The target is the SsgA family sporulation/cell division regulator from Streptomyces, and the binder is an 88-residue minibinder.

Target sequence: MSVVEQYARAHVVTDSPEAEDAVPVLLRYDSEADPLSVHVNLPGLHEGPHDWEFSRDLMERGLSVPATSGGVSIWPCGRVQAVIEFHSAEGVEVMQFDSHALLRFLRRTYTAGAPVGR

Starting binder, the first working design: GKKSRPVEIPMFPINDERLKRTFRMILNNAARLEGLKARFRLEDGKLILEEIEAESEEERERIIRLAKEYVESLKKVYEFLKKLRESQ

Co-folded model of the target and the binder:
């Protein structure tokens, strides 16, 4: 099993008067195609890229301390939340996630990449 | 008992109105996720906890301690975002 997909609830934090409801964000990892990176697909946001790729290490570090690489910044907020900023030429999209959902995704990605045990 | 008086927690100043709204939303979502019975409000230099509903002094103190932890977490994030903006 090389592919892990998971939806995580997120709240859009950037200037949207109607962004009070959580939206589903697709998290994806493929241990054979791209073992060092994770993919985040943002739902139909109006401006900027919807598909983001960044290192799994960035996500893991960003859940413990603020971390940045390229156009992606991740920072923990308290014990139950993390925030991800997606920076593009069109602007910055800020989304808030339940940190447990991100941690569960990461755990699954390490299991998918592990050698078959006996 | 009755609702306690509001608690004011010192907080770093935020001059960016967009970021201030972002942090307020993050705090209110955190309260919902933690199941905290309190309403969070941001003023200049303060985080205000209103309508605290706690069944014991221990629970009330825990709510306040968690709010202080959130202020510290947000401060670290705020400082990091400032560095990011300066590196542009």
């Amino acid at each position: 099993m090389s592919v892990v997909e998971q939806y995580a609830r997120a709240h859009v934090v950037t200037d949207s008067p109607e962004a009070e409801d959580a939206v589903p964000v697709l998290l994806r990892y493929d241990s054979e195609a791209d073992p060092l990176s994770v993919h985040v697909n943002l739902p139909g946001l109006h401006e900027g890229p919807h598909d983001w790729e960044f290192s799994r290490d960035l996500m893991e570090r960003g859940l413990s301390v603020p971390a940045t690489s390229g156009g992606v910044s991740i920072w923990p907020c308290g014990r139950v939340q993390a925030v991800i900023e997606f920076h593009s030429a069109e602007g910055v999209e800020v989304m808030q996630f339940d940190s447990h959902a991100l941690l569960r995704f990461l755990r699954r990605t390490y299991t998918a990449g592990a050698p078959v045990g006996r | 008992g009755k609702k306690s008086r509001p608690v004011e927690i010192p907080m770093f100043p935020i001059n960016d109105e967009r970021l201030k709204r972002t942090f307020r939303m993050i705090l209110n979502n955190a309260a919902r996720l933690e199941g905290l019975k309190a309403r969070f409000r941001l003023e200049d230099g303060k985080l205000i906890l209103e309508e605290i509903e706690a069944e014991s002094e221990e629970e009330r103190e825990r709510i306040i301690r968690l709010a202080k932890e959130y202020v510290e977490s947000l401060k670290k994030v705020y400082e990091f975002l400032k560095k990011l903006r300066e590196s542009q």

Nothing here has been measured in a lab: the structures are computed models, and each effect is a call based on how favorably a structure prediction model rates the interface.

## Candidate 1: F80Y

Q: F80 sits on the binder's helix 2, with its ring against the target's P66 and A67. The change to tyrosine keeps the ring and adds a hydroxyl. For a short report, what is the expected effect of F80Y on binding?

A: Expected to have no real effect, so the working design stays as it is. Y80 still covers P66 and A67, and its side chain gains a hydrogen bond to the backbone of the target's T68. Elsewhere, the binder's F23 loses its contact with W75. The gain and the loss may roughly offset each other.

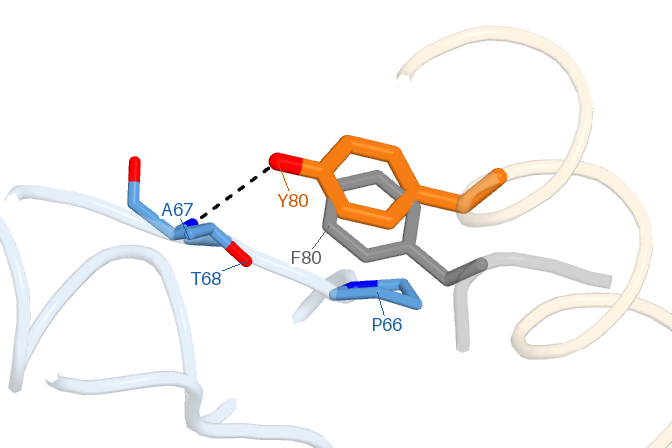
F80Y, with the old side chain in gray, the new one in orange and the target's P66, A67 and T68 in blue. Each close-up shows one of several predicted models, with close polar atoms joined by dashes; the description keeps to bonds found in a majority of the models.

## Candidate 2: R18K

Q: R18 lies early in helix 1 and has no lasting contact with the target. Lysine keeps the positive charge in a different shape. Would the R18K variant bind the target more weakly than the working design, or more strongly?

A: Probably neither; the two are predicted to be roughly equal, and R18 stays. K18 has no lasting contact either. With the charge kept and no contact at stake, a level result is unsurprising.

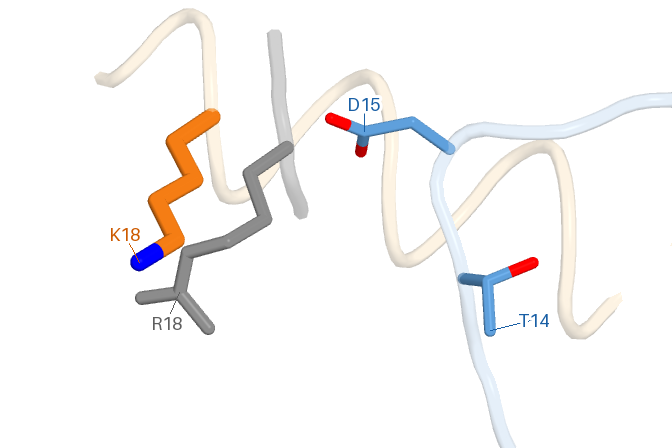
R18K, drawn with the target's T14 and D15.

## Candidate 3: E34D

Q: Near the end of helix 1, E34 forms a salt bridge with the target's R79 and rests against V80. Aspartate has the same charge on a shorter side chain. How does the E34D variant compare with the working design?

A: It is predicted to bind about as well as the reference, and E34 is kept. The model does not settle on a reliable placement for this variant, so its new contacts can't be read. Keeping the negative charge near R79 may be what holds the prediction level.

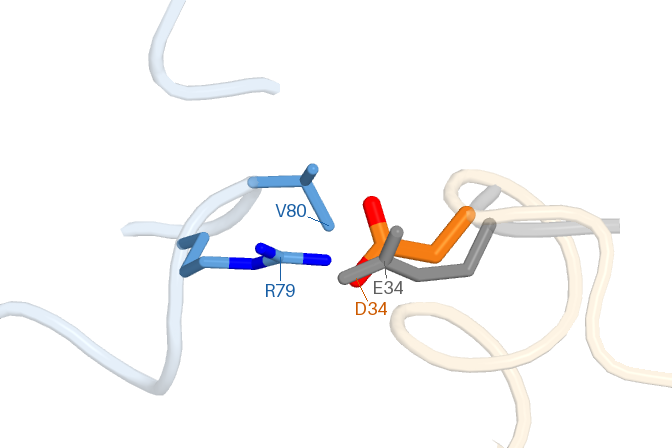
E34D laid onto the earlier design's pose, with the target's R79 and V80.

## Candidate 4: L33Y

Q: L33, also on helix 1, lies against the target's Q81. Tyrosine is larger and brings a hydroxyl. I'm worried L33Y might wreck binding. Should I be?

A: No, it seems to leave predicted binding alone, though it doesn't earn a place in the working design. Y33 reaches further, touching H11, Q81 and D98 and hydrogen bonding to H11, while F23 again loses W75. The extra contacts may simply be paid for by that loss.

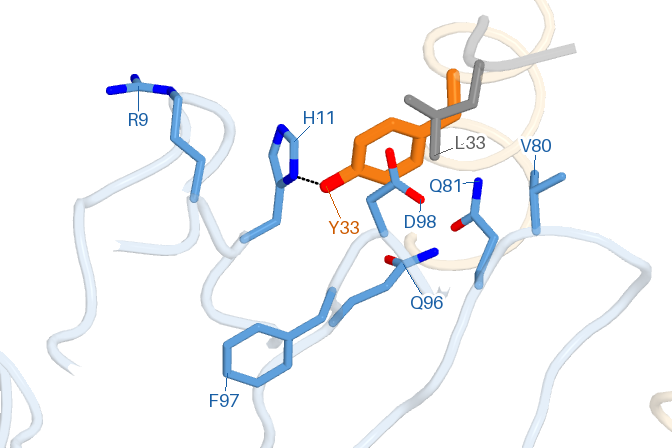
L33Y, with the target's R9, H11, V80, Q81, Q96, F97 and D98.

## Candidate 5: F23N/A30P/E34W

Q: Three changes on helix 1 arrive together. F23 sits against the target's W75, A30 against Q81, and E34 pairs with R79 and touches V80. What effect on binding should a report expect from F23N/A30P/E34W?

A: Expected to diminish binding, so all three are dropped. The modelled placement is too uncertain to read new contacts, and the blame can't be divided. A likely contributor is proline, which fits poorly in the middle of a helix; the set also removes an aromatic ring and a negative charge from the interface.

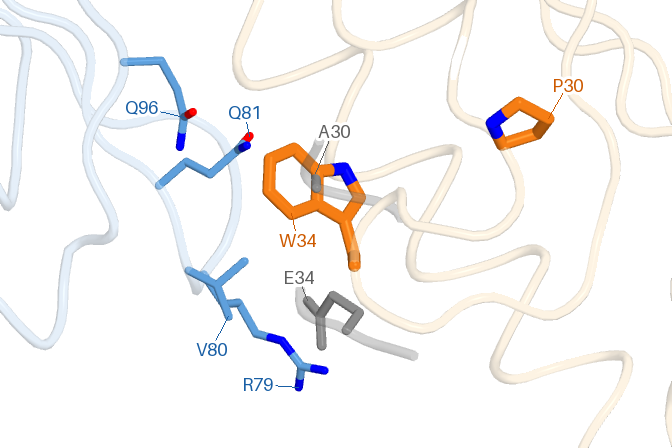
E34W and A30P laid onto the earlier design's pose, with the target's R79, V80, Q81 and Q96.

## Candidate 6: R85E

Q: R85 is near the end of helix 2, with no lasting contact with the target. The change to glutamate reverses its charge. Is the R85E variant likely to bind more strongly or more weakly than the working design?

A: More strongly, by prediction, and R85E is carried forward. E85 makes no lasting contact either, and F23 loses its contact with W75, so the contacts don't explain the gain.

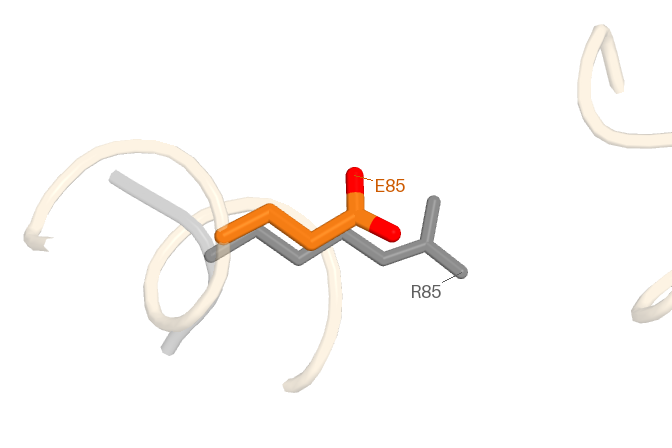
R85E, with the old binder laid onto the new pose; no target residue is close enough to be drawn.

## Candidate 7: Y70F

Q: Y70, on helix 2, lies against the target's C77 and G78. Phenylalanine keeps the ring and loses only the hydroxyl. Describe how the Y70F variant binds compared with the working design.

A: It is predicted to bind more weakly, and Y70 stays. The new side chain's placement is not reliable enough to list contacts. Since the hydroxyl is the only thing removed, its polarity probably matters here.

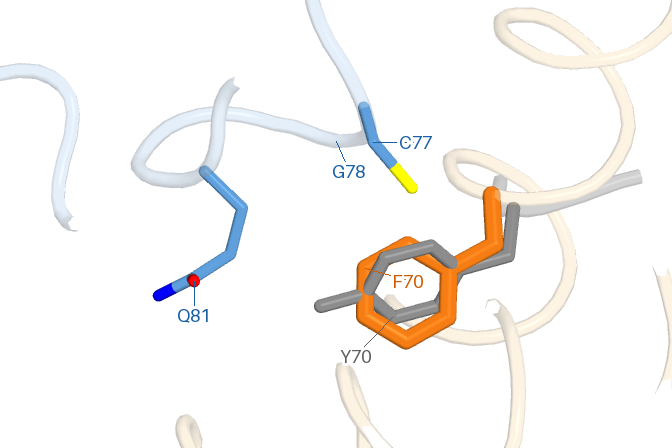
Y70F, with the target's C77, G78 and Q81.

## Candidate 8: L33F

Q: Back to L33 on helix 1, beside the target's Q81. This time the change brings a ring without a hydroxyl. Should I worry that L33F might spoil binding?

A: No, predicted binding is about unchanged, and L33 remains in the working design. F33 spreads over H11, Q81 and Q96, and the binder's E69 picks up a salt bridge with R79. As with tyrosine, more contacts bring no clear gain, which suggests that leucine already serves this spot well enough.

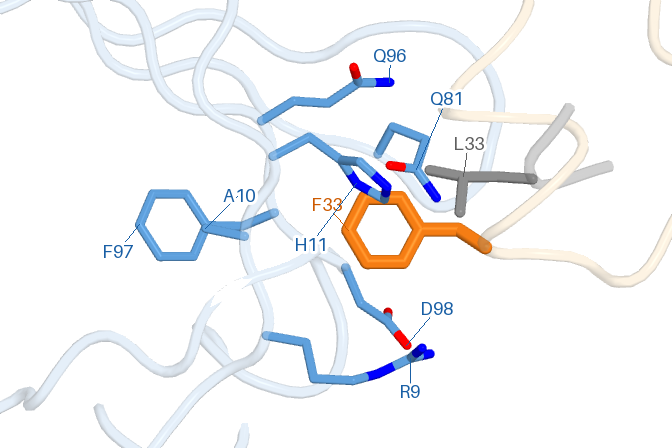
L33F, with the target's R9, A10, H11, Q81, Q96, F97 and D98.

## Candidate 9: V77I

Q: V77 on helix 2 sits against the target's W75. Isoleucine is just as greasy but one carbon larger. In brief, what should V77I do to binding?

A: It is expected to diminish binding, so V77 is kept. The model gives no reliable placement for I77. As both side chains are hydrophobic, the likelier problem is size: there may be little spare room beside W75.

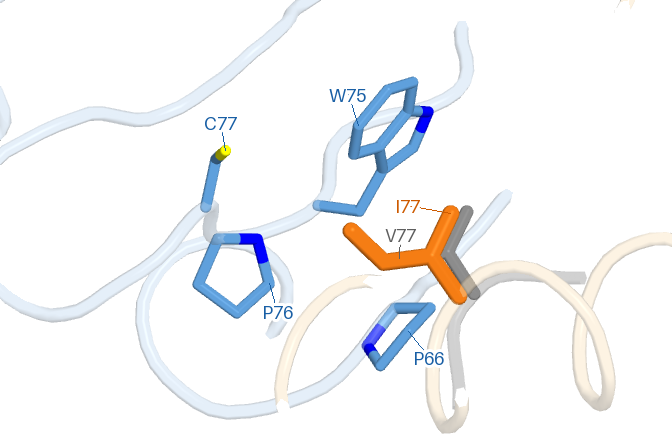
V77I, with the target's P66, W75, P76 and C77.

## Candidate 10: R32T/E34D/S73D

Q: R32, on helix 1, only grazes the target's H11 and E20. E34 now rests against V80, and S73 on helix 2 uses its side chain to hydrogen bond to the backbone of G78. With R32T/E34D/S73D, would binding be stronger or weaker?

A: Much weaker, most likely, and none of the three is kept. The variant's pose is unreliable and the changes can't be separated. E34D alone looked level in an earlier working design, so suspicion leans toward the other two; S73D swaps a small neutral hydroxyl for a charged group.

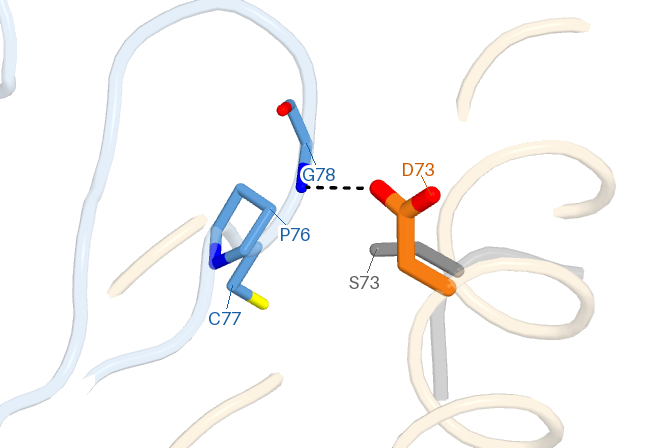
S73D, with the target's P76, C77 and G78.

## Candidate 11: E34D/F80E/E85R

Q: Here E34 touches the target's V80, F80 covers P66, A67 and T68, and E85 touches nothing lasting. E85R would restore the starting residue. How does the E34D/F80E/E85R variant bind compared with the working design?

A: More weakly, according to the prediction, so the working design is unchanged. No reliable contacts can be read for the new side chains, and the three effects stay tangled. F80E is a plausible culprit, since it puts a charge where a ring met the nonpolar P66 and A67.

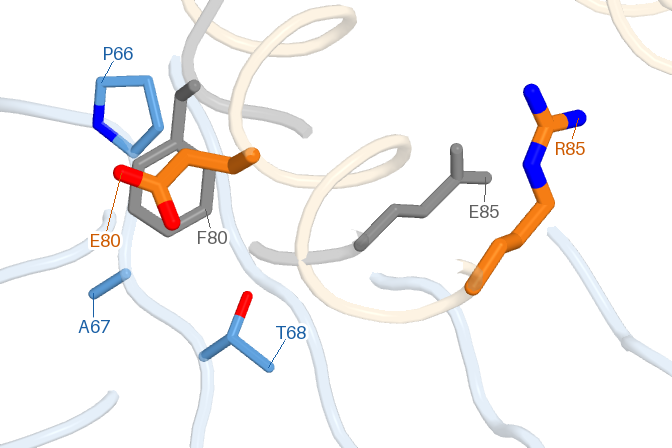
F80E and E85R, with the target's P66, A67 and T68.

## Candidate 12: E34L/S73L

Q: Two polar residues become leucine: E34, against the target's V80, and S73, which hydrogen bonds to the backbone of G78. I'm concerned that E34L/S73L might ruin binding. Is that fair?

A: Yes, binding is predicted to worsen by a large margin, and both original residues stay. The placement is again unreliable, and the pair can't be split. Leucine can't replace the hydrogen bond from S73 or the charge of E34, and either loss could hurt.

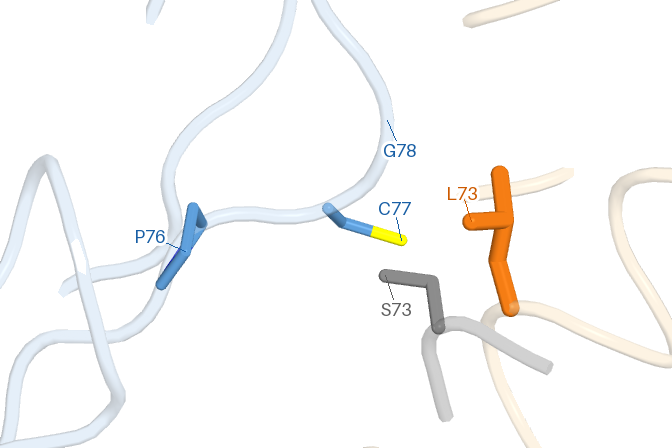
S73L, with the target's P76, C77 and G78.

## Candidate 13: E34N

Q: Now E34 changes alone, from its place against the target's V80. Asparagine is polar but shorter and uncharged. What is the short answer on E34N?

A: Expected to diminish binding; E34 is retained. N34 keeps only a marginal contact with V80, and a new salt bridge between the binder's E69 and R79 does not rescue the prediction. Aspartate, which keeps the charge, looked level earlier, so the lost negative charge is a reasonable suspect.

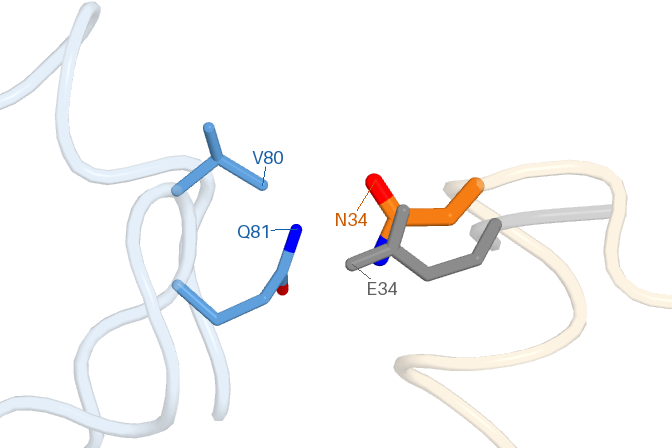
E34N, with the target's V80 and Q81.

## Candidate 14: A31G/R32Y

Q: Two neighbors on helix 1 change together. A31 has no lasting contact with the target, and R32 only brushes H11 and E20. Would A31G/R32Y make a stronger binder than the working design, or a weaker one?

A: Much stronger, by prediction, and both changes are carried forward. Neither new residue holds a lasting contact. The gains lie elsewhere on helix 1: R18 meets the target's V92, R21 hydrogen bonds through its side chain to the backbone of T14, and T22 reaches W75. Perhaps the smaller glycine lets the helix settle differently, but this pair alone can't show which change matters.

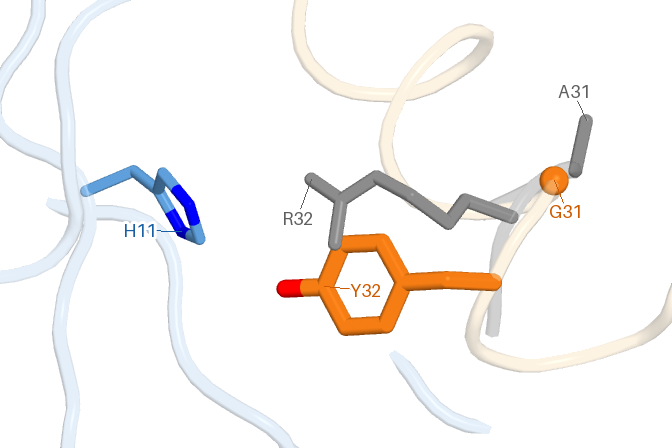
A31G and R32Y, with the old binder laid onto the new pose and the target's H11.

## Candidate 15: Y32R

Q: This change returns position 32 to arginine while keeping G31. Y32 has no lasting contact with the target. Describe the Y32R variant's binding against the working design.

A: It is predicted to bind more tightly, and Y32R is carried forward. R32 grazes H11 and L19 gains W75, but I26 loses V83 and L74 loses C77, so the contacts give no clear reason. The result does isolate something: A31G now stands without R32Y, and the design still outranks the one that had A31, which credits the glycine.

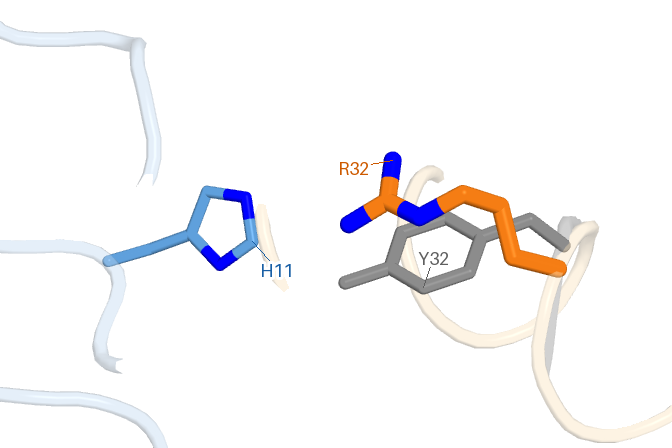
Y32R, with the target's H11.

## Candidate 16: N29T/L33F/L74A

Q: On helix 1, N29 hydrogen bonds to the target's Q96 and L33 lies against V80 and Q81. On helix 2, L74 just reaches C77. Might N29T/L33F/L74A wreck binding?

A: Yes, a large loss is predicted, and all three are rejected. T29 has only a slight contact with Q81, F33 keeps Q81 but not V80, and A74 touches nothing lasting. L33F alone looked neutral before, so the lost hydrogen bond at position 29 may matter more, though the set doesn't prove it.

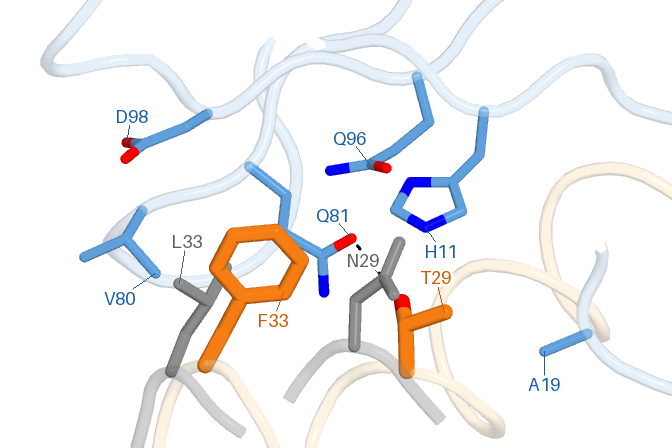
N29T and L33F, with the target's H11, A19, V80, Q81, Q96 and D98.

## Candidate 17: Y70F

Q: This change is tried again in a changed working design, where Y70 touches the target's C77 and G78 and also hydrogen bonds to Q81. What effect should be reported for Y70F now?

A: Expected to diminish binding, this time by a lot, so Y70 stays. F70 keeps G78 but loses C77 and the hydrogen bond to Q81. E34 gains a hydrogen bond to the backbone of R79, yet that doesn't compensate. Phenylalanine has no hydroxyl to bond with Q81, which fits both results at this position.

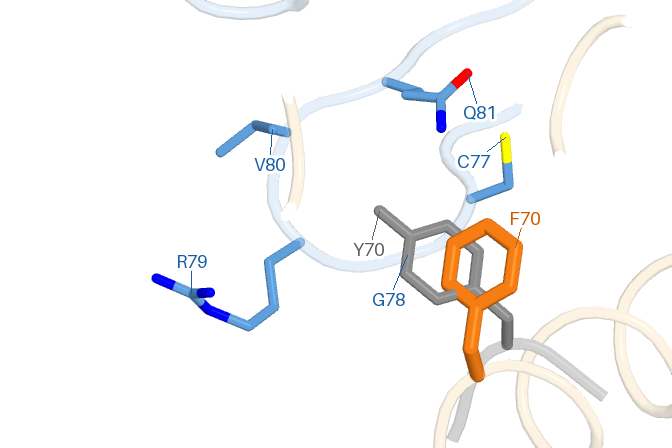
Y70F in the later working design, with the target's C77, G78, R79, V80 and Q81.

## Candidate 18: N29L/L74W/L84S

Q: N29 hydrogen bonds to the target's Q96, L74 just reaches C77, and L84, late in helix 2, sits against T68. With N29L/L74W/L84S, is binding likely to be weaker or stronger?

A: Stronger, most likely, and all three are carried forward. L29 lies against H11 and Q96, while W74 and S84 hold no lasting contact. I26 gains V83 and Q96 but loses W75, which T22 still touches. Leucine's added greasy surface may help at position 29, but the three changes were never separated.

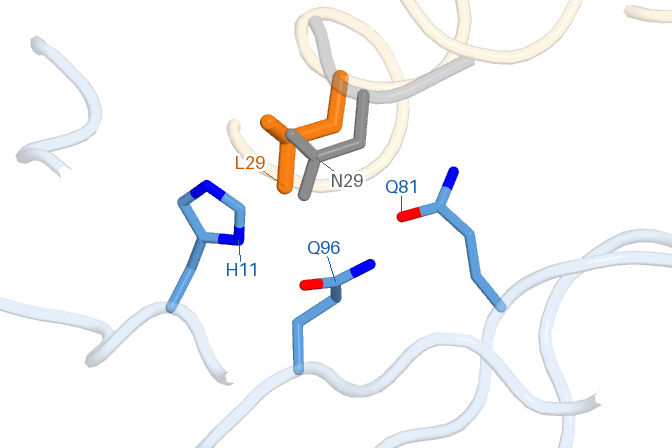
N29L, with the target's H11, Q81 and Q96.

The last working design is the overall best, and it is predicted to be far better than the start. It differs by N29L, A31G, L74W, L84S and R85E.

Final binder: GKKSRPVEIPMFPINDERLKRTFRMILNLAGRLEGLKARFRLEDGKLILEEIEAESEEERERIIRLAKEYVESWKKVYEFLKKSEESQ

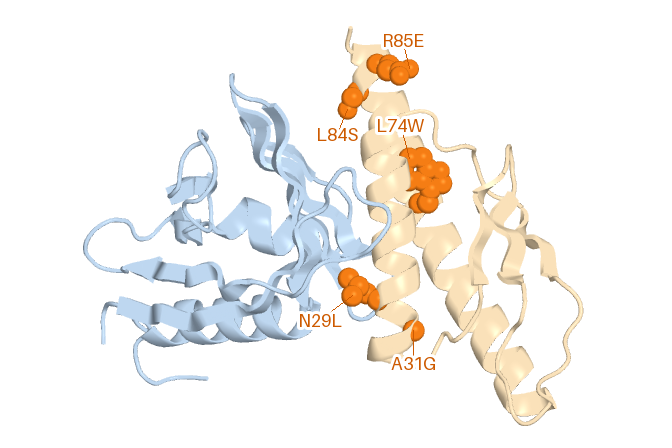
The whole final complex, with the target in pale blue, the binder in pale orange and the side chains that differ from the start as orange spheres.

## What this target wants from a binder

The predictions favor two helices lying over a mostly greasy patch with a polar rim. On helix 1, T22 and I26 cover the target's W75, C77 and V83, and L33 covers V80 and Q81. Position 33 is forgiving: leucine, phenylalanine and tyrosine look equal when changed alone. Position 29 accepts leucine against H11 and Q96, though only as part of a winning set.

On helix 2, position 77 wants a compact greasy side chain beside W75; valine is favored over isoleucine. Position 80 wants an aromatic ring over P66 and A67, with or without a hydroxyl, and a charge there is a doubtful choice. Position 70 wants tyrosine, whose hydroxyl can serve Q81.

Near the target's G78 to V80 turn, the predictions favor keeping S73 for its hydrogen bond, though its replacements were tested only alongside other changes. They also favor a negative charge at position 34: asparagine alone looks worse, while aspartate alone looks level.

Some gains come without direct contacts. Glycine at 31 and glutamate at 85 are both favored, as is arginine over tyrosine at 32 once G31 is present. What to avoid is stripping polar groups from the rim, adding bulk beside W75, or putting proline within helix 1, with the last a caution from a combined change.